Interviewer: How does an antibody grip a surface where hydrophobic side chains sit among charges of both signs? That is the problem at this site on a DUF6922 domain-containing protein from Bacteroidota.

The target sequence is: MNLDITLFWDVDFNAVDFEKNAQFIMNRVLSRGSLNDWRELKAYYGLERIKEEVLIMRYLDQKTLNFCSIYFNISKTDFRCYNIPQSTRELWNY

The starting antibody Fv is: VH: EVQLVESGGGLVQPGRSLRLSCTASGFILFFWDMDWVRQAPGKGLEWVAEITSKQNGGHTEYAESVKGRFTISRDDSKSIVYLQMNSLRTEDTALYYCTRVIDYSSLKLSPDKAPVWGKGTTVTVSS VL: DIQMTQSPSSVSASVGDRVTITCRASQSVNNFVNWYQQKPGKAPKLLIYKATNLASGVPSRFSGSGSGTDFTLTISSLQPEDFASYFCQQDFITPVTFGGGTKVEME

In silico complex, binder last:
């Protein structure tokens, strides 16, 4: 899987395991990746696995959640991350 | 081997402070949300605090019983999670576990995603 | 906060018995309920995750069922090593909450 390594500026990419850290990689590509990164993600994991993982992620930013909801045709309320309360910091960042 | 080791417990008087440490090994702490859970002698499990990974926003949450007195923090470069406990009360007497929050993805295929609990560190608050 | 009401609080049983433990959530937690076993002096051990999935290395006599608000852990034929305390946990919504526990004791 050939991802843009600049997506992983805050971690040693050699320590990232594509299976153990699949949710981390998917979240990073979905939130910040290019169309090429998205194609690589789909080819490696497959759409069914990506769908399963995004539904159980504890956190997706709002833009990424909206995209996944539309792309997979799933109500936002069915995503686990939709139902996890945000921190008080977000309340202060109106 | 995936392991969590708690330390810093002890016997203290009410109103005093303790700092618990949780050292992680066998996995990269950076990727994980982490909890503190306590168990008073002969009682059930009580969630105390959580700190999420940077990817998940780095948020902290606290049980109402400890809010304002306890602070959870993490140092991912050292693979350590902390619980600063101020203004301790006798009701805080418990065995304190550090736990790695379950990652449900591929859990049946990878035991590395199972929840991990330490052995706990005992905090006794008595006058 | 979601309250997890676990019952019974204790059960006396013999080897070979079928044991059923229930948890009820105060609001829907979908299928994000986990079951733990805890023996004295030990940390909890995961048995069932996401309501119905058997954790690695856990005997098939353990099973979980339910979704939404009502969840069940079943031990189909109790073994000597199964005398322990059992806890449900929801982790759908923060704060994470636990049931009060069920102590399974030898009759």
């Amino acid at each position: 899987m050939n991802l843009d390594i600049t997506l992983f500026w805050d971690v040693d990419f050699n320590a990232v395991d594509f299976e153990k850290n699949a949710q981390f990689i998917m979240n990073r590509v979905l939130s910040r990746g290019s169309l090429n990164d998205w194609r690589e993600l789909k080819a490696y994991y497959g759409l069914e696995r990506i769908k399963e993982e995004v539904l159980i992620m504890r956190y997706l930013d709002q833009k990424t959640l909206n995209f996944c909801s539309i792309y997979f045709n799933i109500s936002k309320t069915d995503f686990r991350c939709y139902n996890i309360p945000q921190s008080t910091r977000e309340l202060w960042n109106y | 081997e995936v392991q969590l080791v708690e330390s810093g417990g002890g016997l203290v008087q009410p109103g005093r402070s303790l700092r618990l440490s949780c050292t992680a090994s066998g996995f990269i702490l950076f990727f994980w949300d982490m909890d503190w859970v306590r168990q008073a002698p002969g009682k059930g499990l009580e969630w105390v605090a959580e700190i999420t990974s940077k990817q998940n926003g780095g948020h902290t949450e606290y049980a109402e019983s400890v809010k304002g007195r306890f602070t959870i923090s993490r140092d991912d470069s050292k693979s350590i999670v902390y619980l600063q406990m101020n203004s301790l009360r006798t009701e805080d007497t418990a065995l304190y576990y550090c736990t790695r929050v379950i990652d449900y993805s591929s859990l049946k295929l990878s035991p590395d995603k199972a929840p991990v609990w330490g052995k706990g560190t005992t905090v006794t608050v008595s006058s | 906060d979601i309250q997890m009401t676990q019952s019974p609080s204790s059960v006396s049983a013999s080897v070979g018995d079928r044991v059923t433990i229930t948890c009820r959530a105060s609001q829907s937690v979908n299928n994000f309920v986990n079951w733990y076993q805890q023996k004295p002096g030990k940390a909890p051990k995961l048995l069932i995750y996401k309501a119905t999935n058997l954790a690695s290395g856990v005997p098939s006599r353990f099973s979980g069922s339910g979704s939404g608000t009502d969840f069940t852990l079943t031990i189909s034929s109790l073994q000597p090593e199964d005398f322990a305390s059992y806890f449900c946990q929801q982790d759908f919504i923060t704060p994470v909450t636990f049931g009060g526990g069920t102590k399974v004791e030898m009759e």

Designer: All structures and binding effects here are computational predictions, with no experimental measurements behind them. Numbering runs sequentially along each chain.

At the start, heavy-chain Phe30 and Phe31 in CDR-H1 lie against target Val11 and Phe24, while heavy-chain Asp33 and Glu50 form salt bridges with target Arg58. CDR-H3 reaches target Lys20, Arg49 and Glu53, and the light chain gathers around target Arg80.

Interviewer: What does heavy-chain D33L/Y104V/S106H with light-chain F92Y do?

Designer: Predicted binding is greatly reduced. Beforehand, heavy-chain Asp33 pairs with target Arg58, heavy-chain Ser106 hydrogen-bonds to target Arg49, and both aromatic residues rest against target Arg80. The variant has no reliable modelled placement. Losing the acid beside an arginine is a plausible cause, but no mutation is isolated.

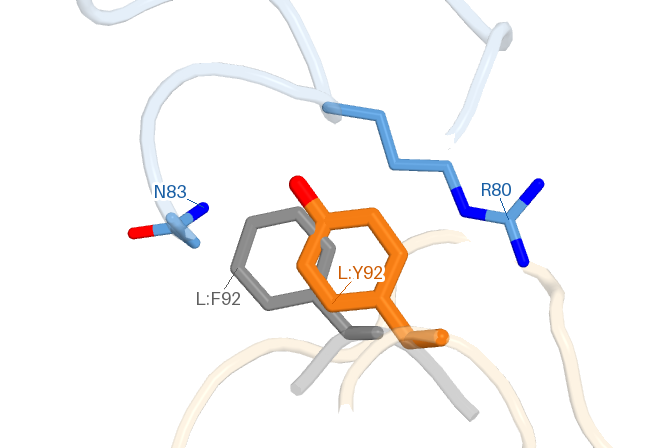
Light-chain F92Y is shown with target Arg80 and Asn83, with the old side chain gray, the new one orange and target residues blue. Here and below, any dashes link polar atoms that lie close in one sampled model; only those that persist from model to model count as bonds in the text.

Interviewer: And heavy-chain E50W, in CDR-H2?

Designer: It underperforms in silico. Tryptophan lies against target Arg58 and Ile84 but gives up the salt bridge to that arginine, and heavy-chain Lys54 loses its own to target Asp10. Bulk seems a poor substitute for a matching charge here.

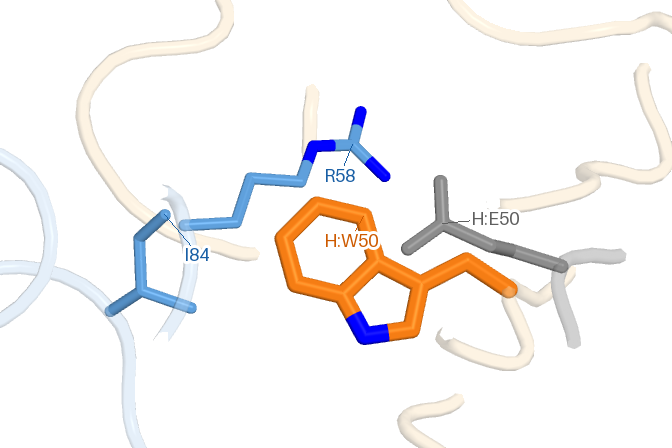
Heavy-chain E50W is shown with target Arg58 and Ile84.

Interviewer: What about heavy-chain I28E/Y104W?

Designer: Predicted affinity is lower. Heavy-chain Ile28 touches target Ala15, whereas glutamate finds no lasting partner. The tryptophan leaves target Arg80 for Ile56 and makes a backbone hydrogen bond to target Gln23. Either lost contact could matter.

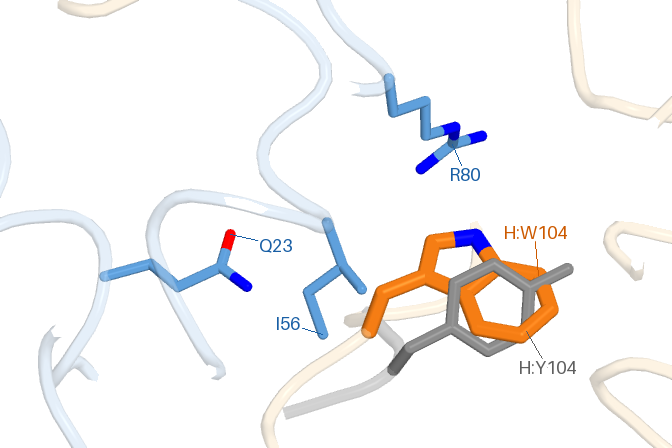
Heavy-chain Y104W is shown with target Gln23, Ile56 and Arg80.

Interviewer: How does heavy-chain T52A with light-chain I93T fare?

Designer: Predicted binding is essentially unchanged. The alanine gains contact with target Tyr59. In CDR-L3, threonine trades packing against target Asn83 and Pro85 for a hydrogen bond to that asparagine's backbone. Gains and losses may cancel.

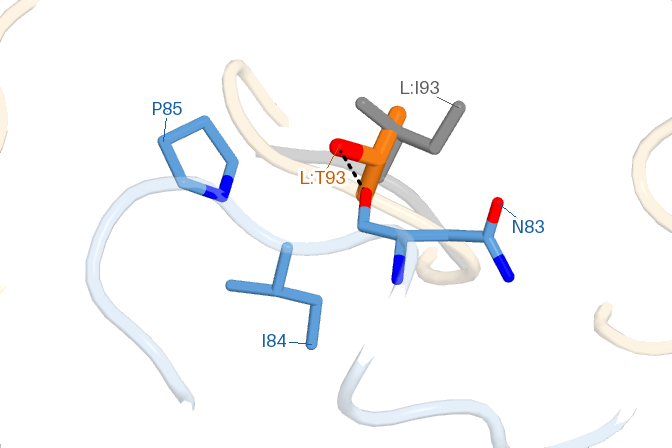
Light-chain I93T is shown with target Asn83, Ile84 and Pro85.

Interviewer: And heavy-chain I28Y/H59Q/D103Q/S105Y?

Designer: It performs about the same in silico, so the starting antibody remains the working design. Heavy-chain Tyr28 reaches target Val11 as well as Ala15, but heavy-chain Tyr105 only leans on target Glu53, where serine makes a hydrogen bond. Neither new glutamine engages the target much.

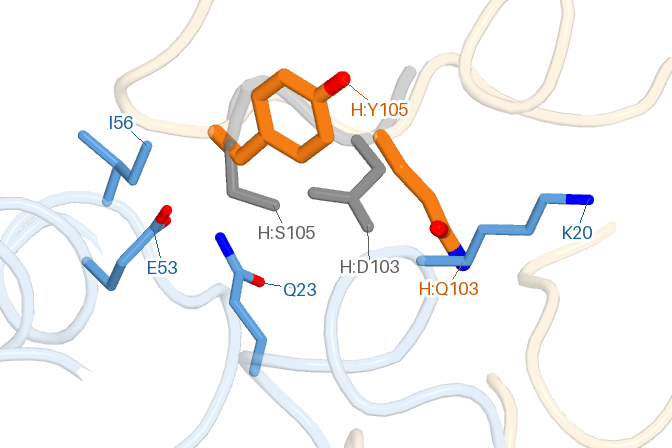
Heavy-chain D103Q/S105Y is shown with target Lys20, Gln23, Glu53 and Ile56.

Interviewer: What happens with heavy-chain D112E and light-chain I93T?

Designer: Predicted binding is improved, and this becomes the working design. The threonine again bonds to the backbone of target Asn83. Heavy-chain Glu112 stays against target Lys20 but loses the salt bridge, while heavy-chain Tyr104 and Ser106 gain backbone hydrogen bonds to target Gln23 and Glu53, respectively. CDR-H3 may settle better, though neither mutation can take sole credit.

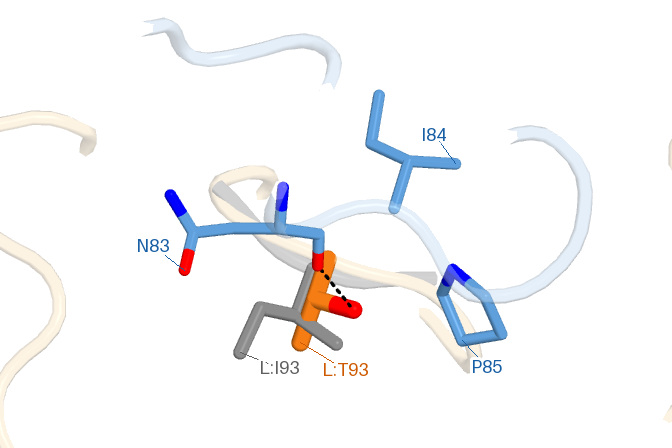
Light-chain I93T is shown with target Asn83, Ile84 and Pro85.

Interviewer: What about heavy-chain K54Q?

Designer: Predicted affinity holds about level. Glutamine only grazes target Asp10, so the lysine's salt bridge there appears dispensable, as can happen when water competes for both charges.

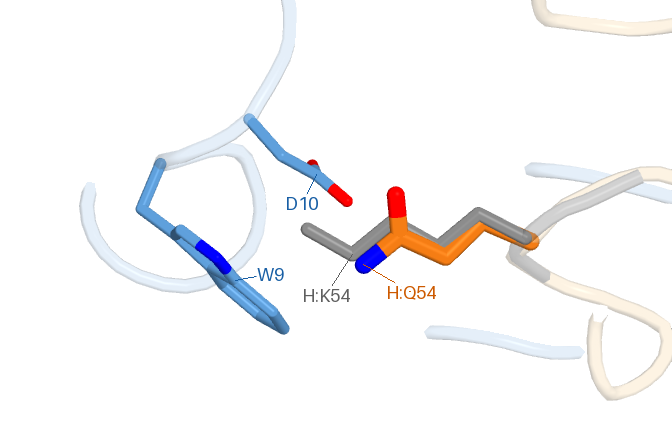
Heavy-chain K54Q is shown with target Trp9 and Asp10.

Interviewer: And heavy-chain F30G?

Designer: This is a far poorer predicted binder. The ring covers target Asp10, Val11 and Phe24, and glycine keeps none of that. Neighbouring heavy-chain Phe31 also loses target Val16. The likely cost is lost hydrophobic packing, perhaps with a looser loop.

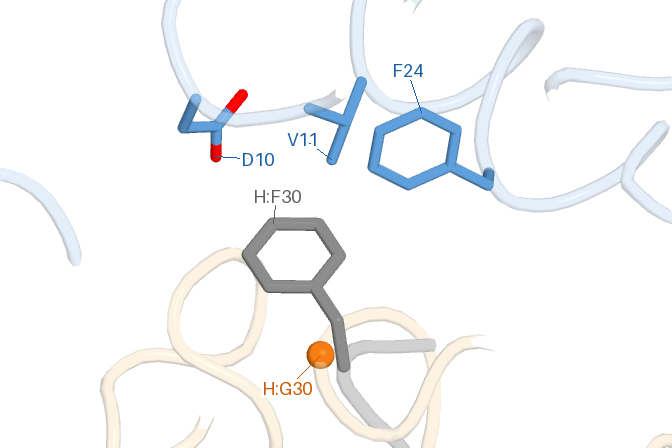
Heavy-chain F30G is shown with target Asp10, Val11 and Phe24.

Interviewer: Next door, what does heavy-chain F31K do?

Designer: Predicted affinity is much lower. Phenylalanine sits among target Val11, Val16, Asn21 and Phe24. With lysine, the modelled complex is too uncertain to read, but a charge presumably suits this largely nonpolar patch badly.

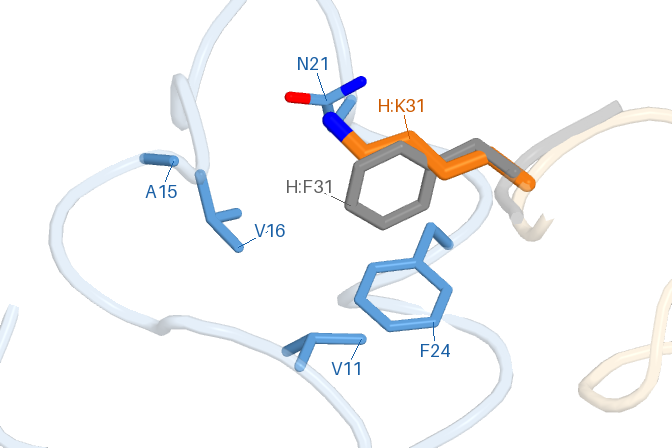
Heavy-chain F31K is shown with target Val11, Val16, Asn21 and Phe24.

Interviewer: How about heavy-chain N56D/S106P/L107K with light-chain N30R?

Designer: It outperforms the working design in silico, and all four mutations carry forward. Light-chain Arg30, in CDR-L1, hydrogen-bonds to the backbone of target Thr77 and Asp78, where the shorter asparagine has no stable contact. Heavy-chain Pro106 gives up hydrogen bonds to target Glu53 but extends its packing to Ile56. Heavy-chain Asp56 moves from target Tyr59 to Arg58, a suitable neighbour for an acid. Heavy-chain Lys107 replaces packing against target Arg49 with a nearby like charge, so some mutations may be helping more than others.

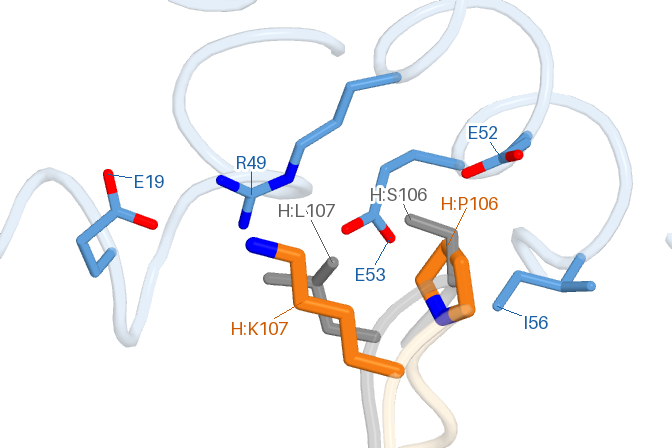
Heavy-chain S106P/L107K is shown with target Glu19, Arg49, Glu52, Glu53 and Ile56.

Interviewer: And heavy-chain F31Y/K54T/D103E/K113R?

Designer: Predicted binding is sharply reduced. The antibody shifts on the target. Heavy-chain Tyr31 loses target Val16, and heavy-chain Thr54 loses target Asp10. The new glutamate touches target Gln23, and the arginine pairs with target Glu53 but approaches positively charged Arg49. A hydroxyl may disturb the nonpolar patch, although the effects cannot be separated.

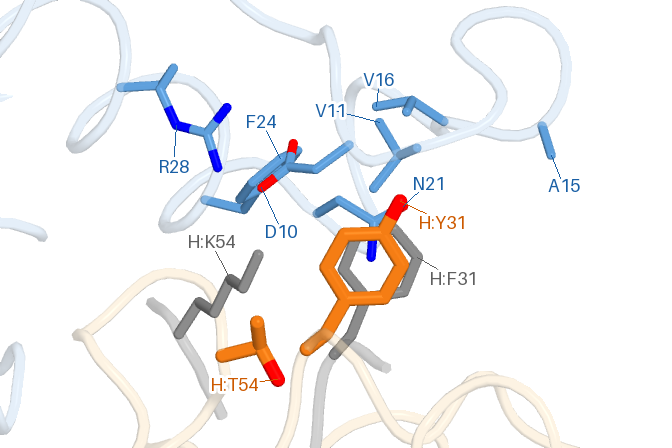
Heavy-chain F31Y/K54T is shown with target Asp10, Val16, Asn21 and Phe24.

Interviewer: What comes of heavy-chain Q55F/Y104T?

Designer: It underperforms badly in silico. Heavy-chain Gln55 hydrogen-bonds to target Gln23 and the backbone of Phe24, which a phenyl ring cannot do, and threonine lacks the ring that heavy-chain Tyr104 lays against target Arg80. No dependable binding arrangement emerges, and either mutation could be responsible.

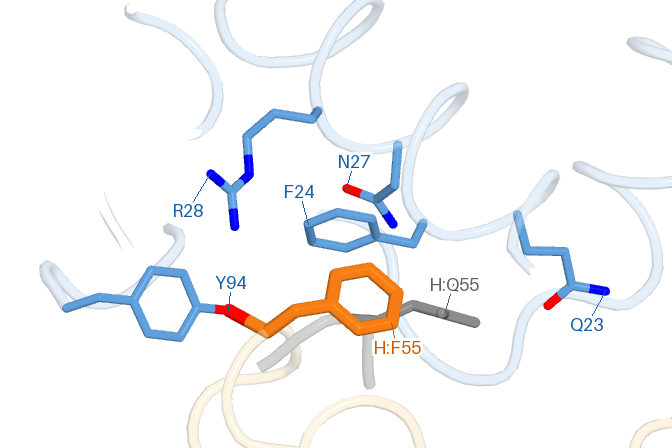
Heavy-chain Q55F is shown with target Gln23, Phe24, Asn27 and Arg28.

Interviewer: And heavy-chain F30R/G57M/H59Q/D103N?

Designer: Predicted affinity is far lower. Heavy-chain Arg30 pairs with target Asp10, but loses target Phe24 and comes close to positively charged Arg28. The methionine finds no partner, the glutamine loosens contact with target Tyr59, and the asparagine bonds to target Gln23. Given heavy-chain F30G, the missing ring is a reasonable suspect.

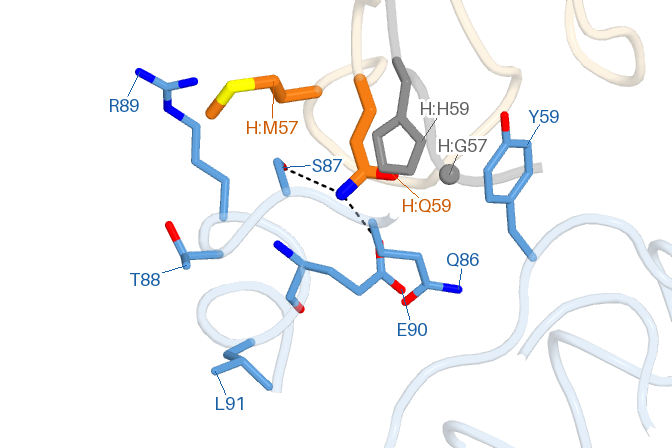
Heavy-chain G57M/H59Q is shown with target Tyr59, Ser87 and Glu90.

Interviewer: What does heavy-chain D33E do?

Designer: It makes a much poorer predicted binder. The salt bridge to target Arg58 survives, while CDR-H2 contacts rearrange, with heavy-chain Gln55 leaving target Gln23. The contacts do not explain so large a drop, though the longer acid may strain the fit.

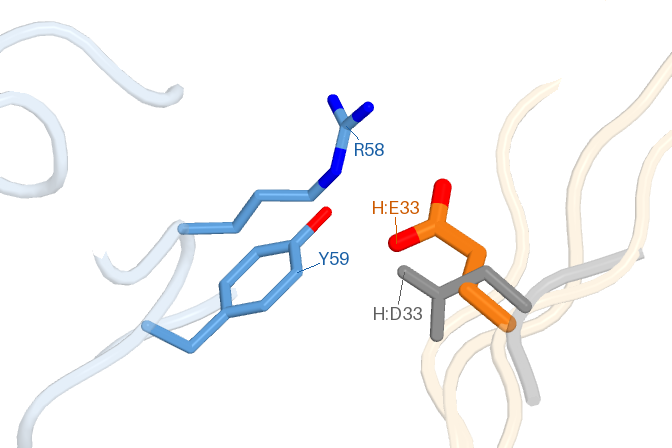
Heavy-chain D33E is shown with target Arg58 and Tyr59.

Interviewer: And heavy-chain D33E together with light-chain T94W?

Designer: Predicted binding is again greatly reduced. Tryptophan reaches target Ile84, where threonine only skims the surface, but the glutamate now touches target Arg58 without a salt bridge. The added packing apparently cannot make up for lengthening the acid.

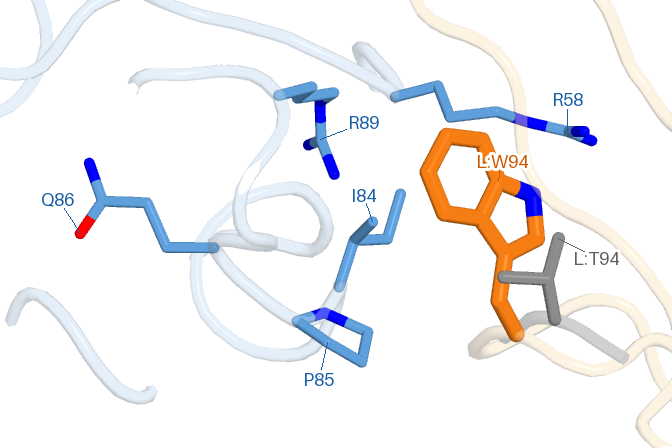
Light-chain T94W is shown with target Arg58, Ile84 and Pro85.

Interviewer: What about heavy-chain D103L/P106S/K113Q/A114G?

Designer: This is a comparable predicted binder, and the working design stays. Heavy-chain Ser106 recovers its hydrogen bonds to target Glu53 while losing Ile56, and heavy-chain Gln113 eases away from target Lys20. The other two positions hardly meet the target before or after. Proline therefore seems not to be essential.

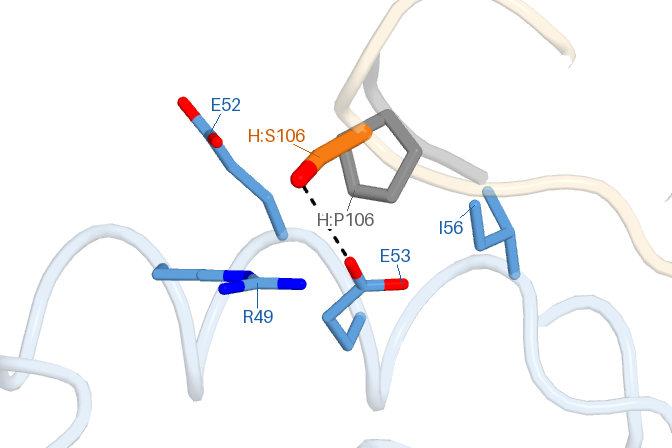
Heavy-chain P106S is shown with target Arg49, Glu52, Glu53 and Ile56.

Interviewer: And heavy-chain D103L alone?

Designer: Predicted binding is practically unchanged. Either side chain merely brushes target Lys20 and Gln23. Heavy-chain Gln55 loses target Gln23 here too, so that loss alone is unlikely to explain the earlier large drops.

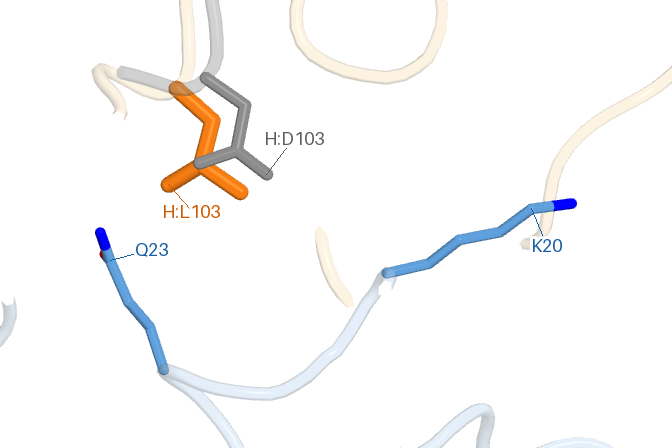
Heavy-chain D103L is shown with target Lys20 and Gln23.

Interviewer: How does heavy-chain V101R, in CDR-H3, fare?

Designer: Predicted affinity is higher, and the mutation is kept. Valine scarcely reaches target Arg58, and arginine puts a like charge beside it, ordinarily a penalty. However, light-chain Thr94 gains a hydrogen bond to target Arg58, and light-chain Phe92 gains a backbone hydrogen bond to target Arg80. The benefit may be indirect, with nearby heavy-chain acids tempering the repulsion.

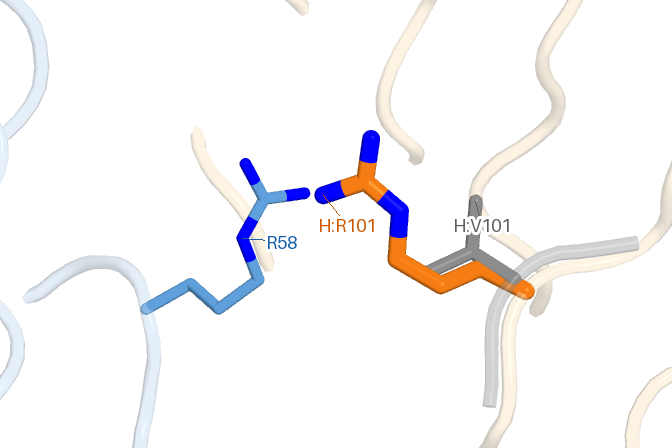
Heavy-chain V101R is shown with target Arg58.

Interviewer: Which design comes out best overall?

Designer: That variant, a far better predicted binder than the start, with a confidently modelled interface. It carries heavy-chain N56D/V101R/S106P/L107K/D112E and light-chain N30R/I93T.

Its sequence is: VH: EVQLVESGGGLVQPGRSLRLSCTASGFILFFWDMDWVRQAPGKGLEWVAEITSKQDGGHTEYAESVKGRFTISRDDSKSIVYLQMNSLRTEDTALYYCTRRIDYSPKKLSPEKAPVWGKGTTVTVSS VL: DIQMTQSPSSVSASVGDRVTITCRASQSVRNFVNWYQQKPGKAPKLLIYKATNLASGVPSRFSGSGSGTDFTLTISSLQPEDFASYFCQQDFTTPVTFGGGTKVEME

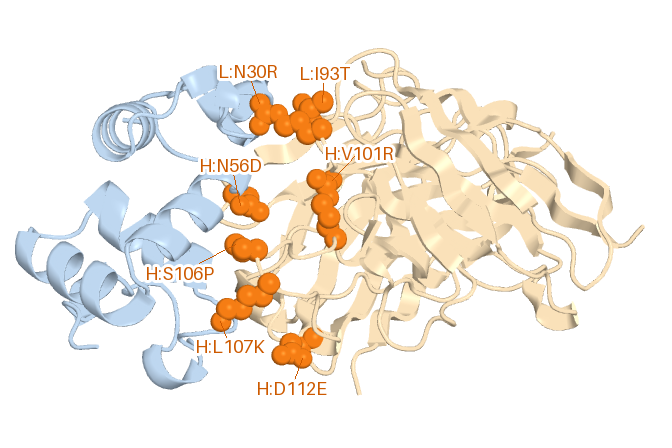
The whole final complex is shown with the target pale blue, the binder pale orange and side chains that differ from the start as orange spheres.

Interviewer: So what does this target want from a binder?

Designer: The predictions favor phenylalanines at heavy-chain 30 and 31, against the hydrophobic patch around target Phe24, and acids facing target Arg58, specifically aspartate at heavy-chain 33 and glutamate at 50. Single mutations support each of these, as well as arginine at heavy-chain 101.

Less certainly, because the evidence comes from combinations, they favor a hydrogen-bonding glutamine at heavy-chain 55, tyrosine at heavy-chain 104 against target Arg80, and light-chain Arg30 and Thr93 bonding to the target's backbone. Heavy-chain 54 and 103 appear tolerant of change.

They argue against stripping or charging the CDR-H1 phenylalanines, lengthening heavy-chain Asp33, and trading the acids at target Arg58 for hydrophobic bulk.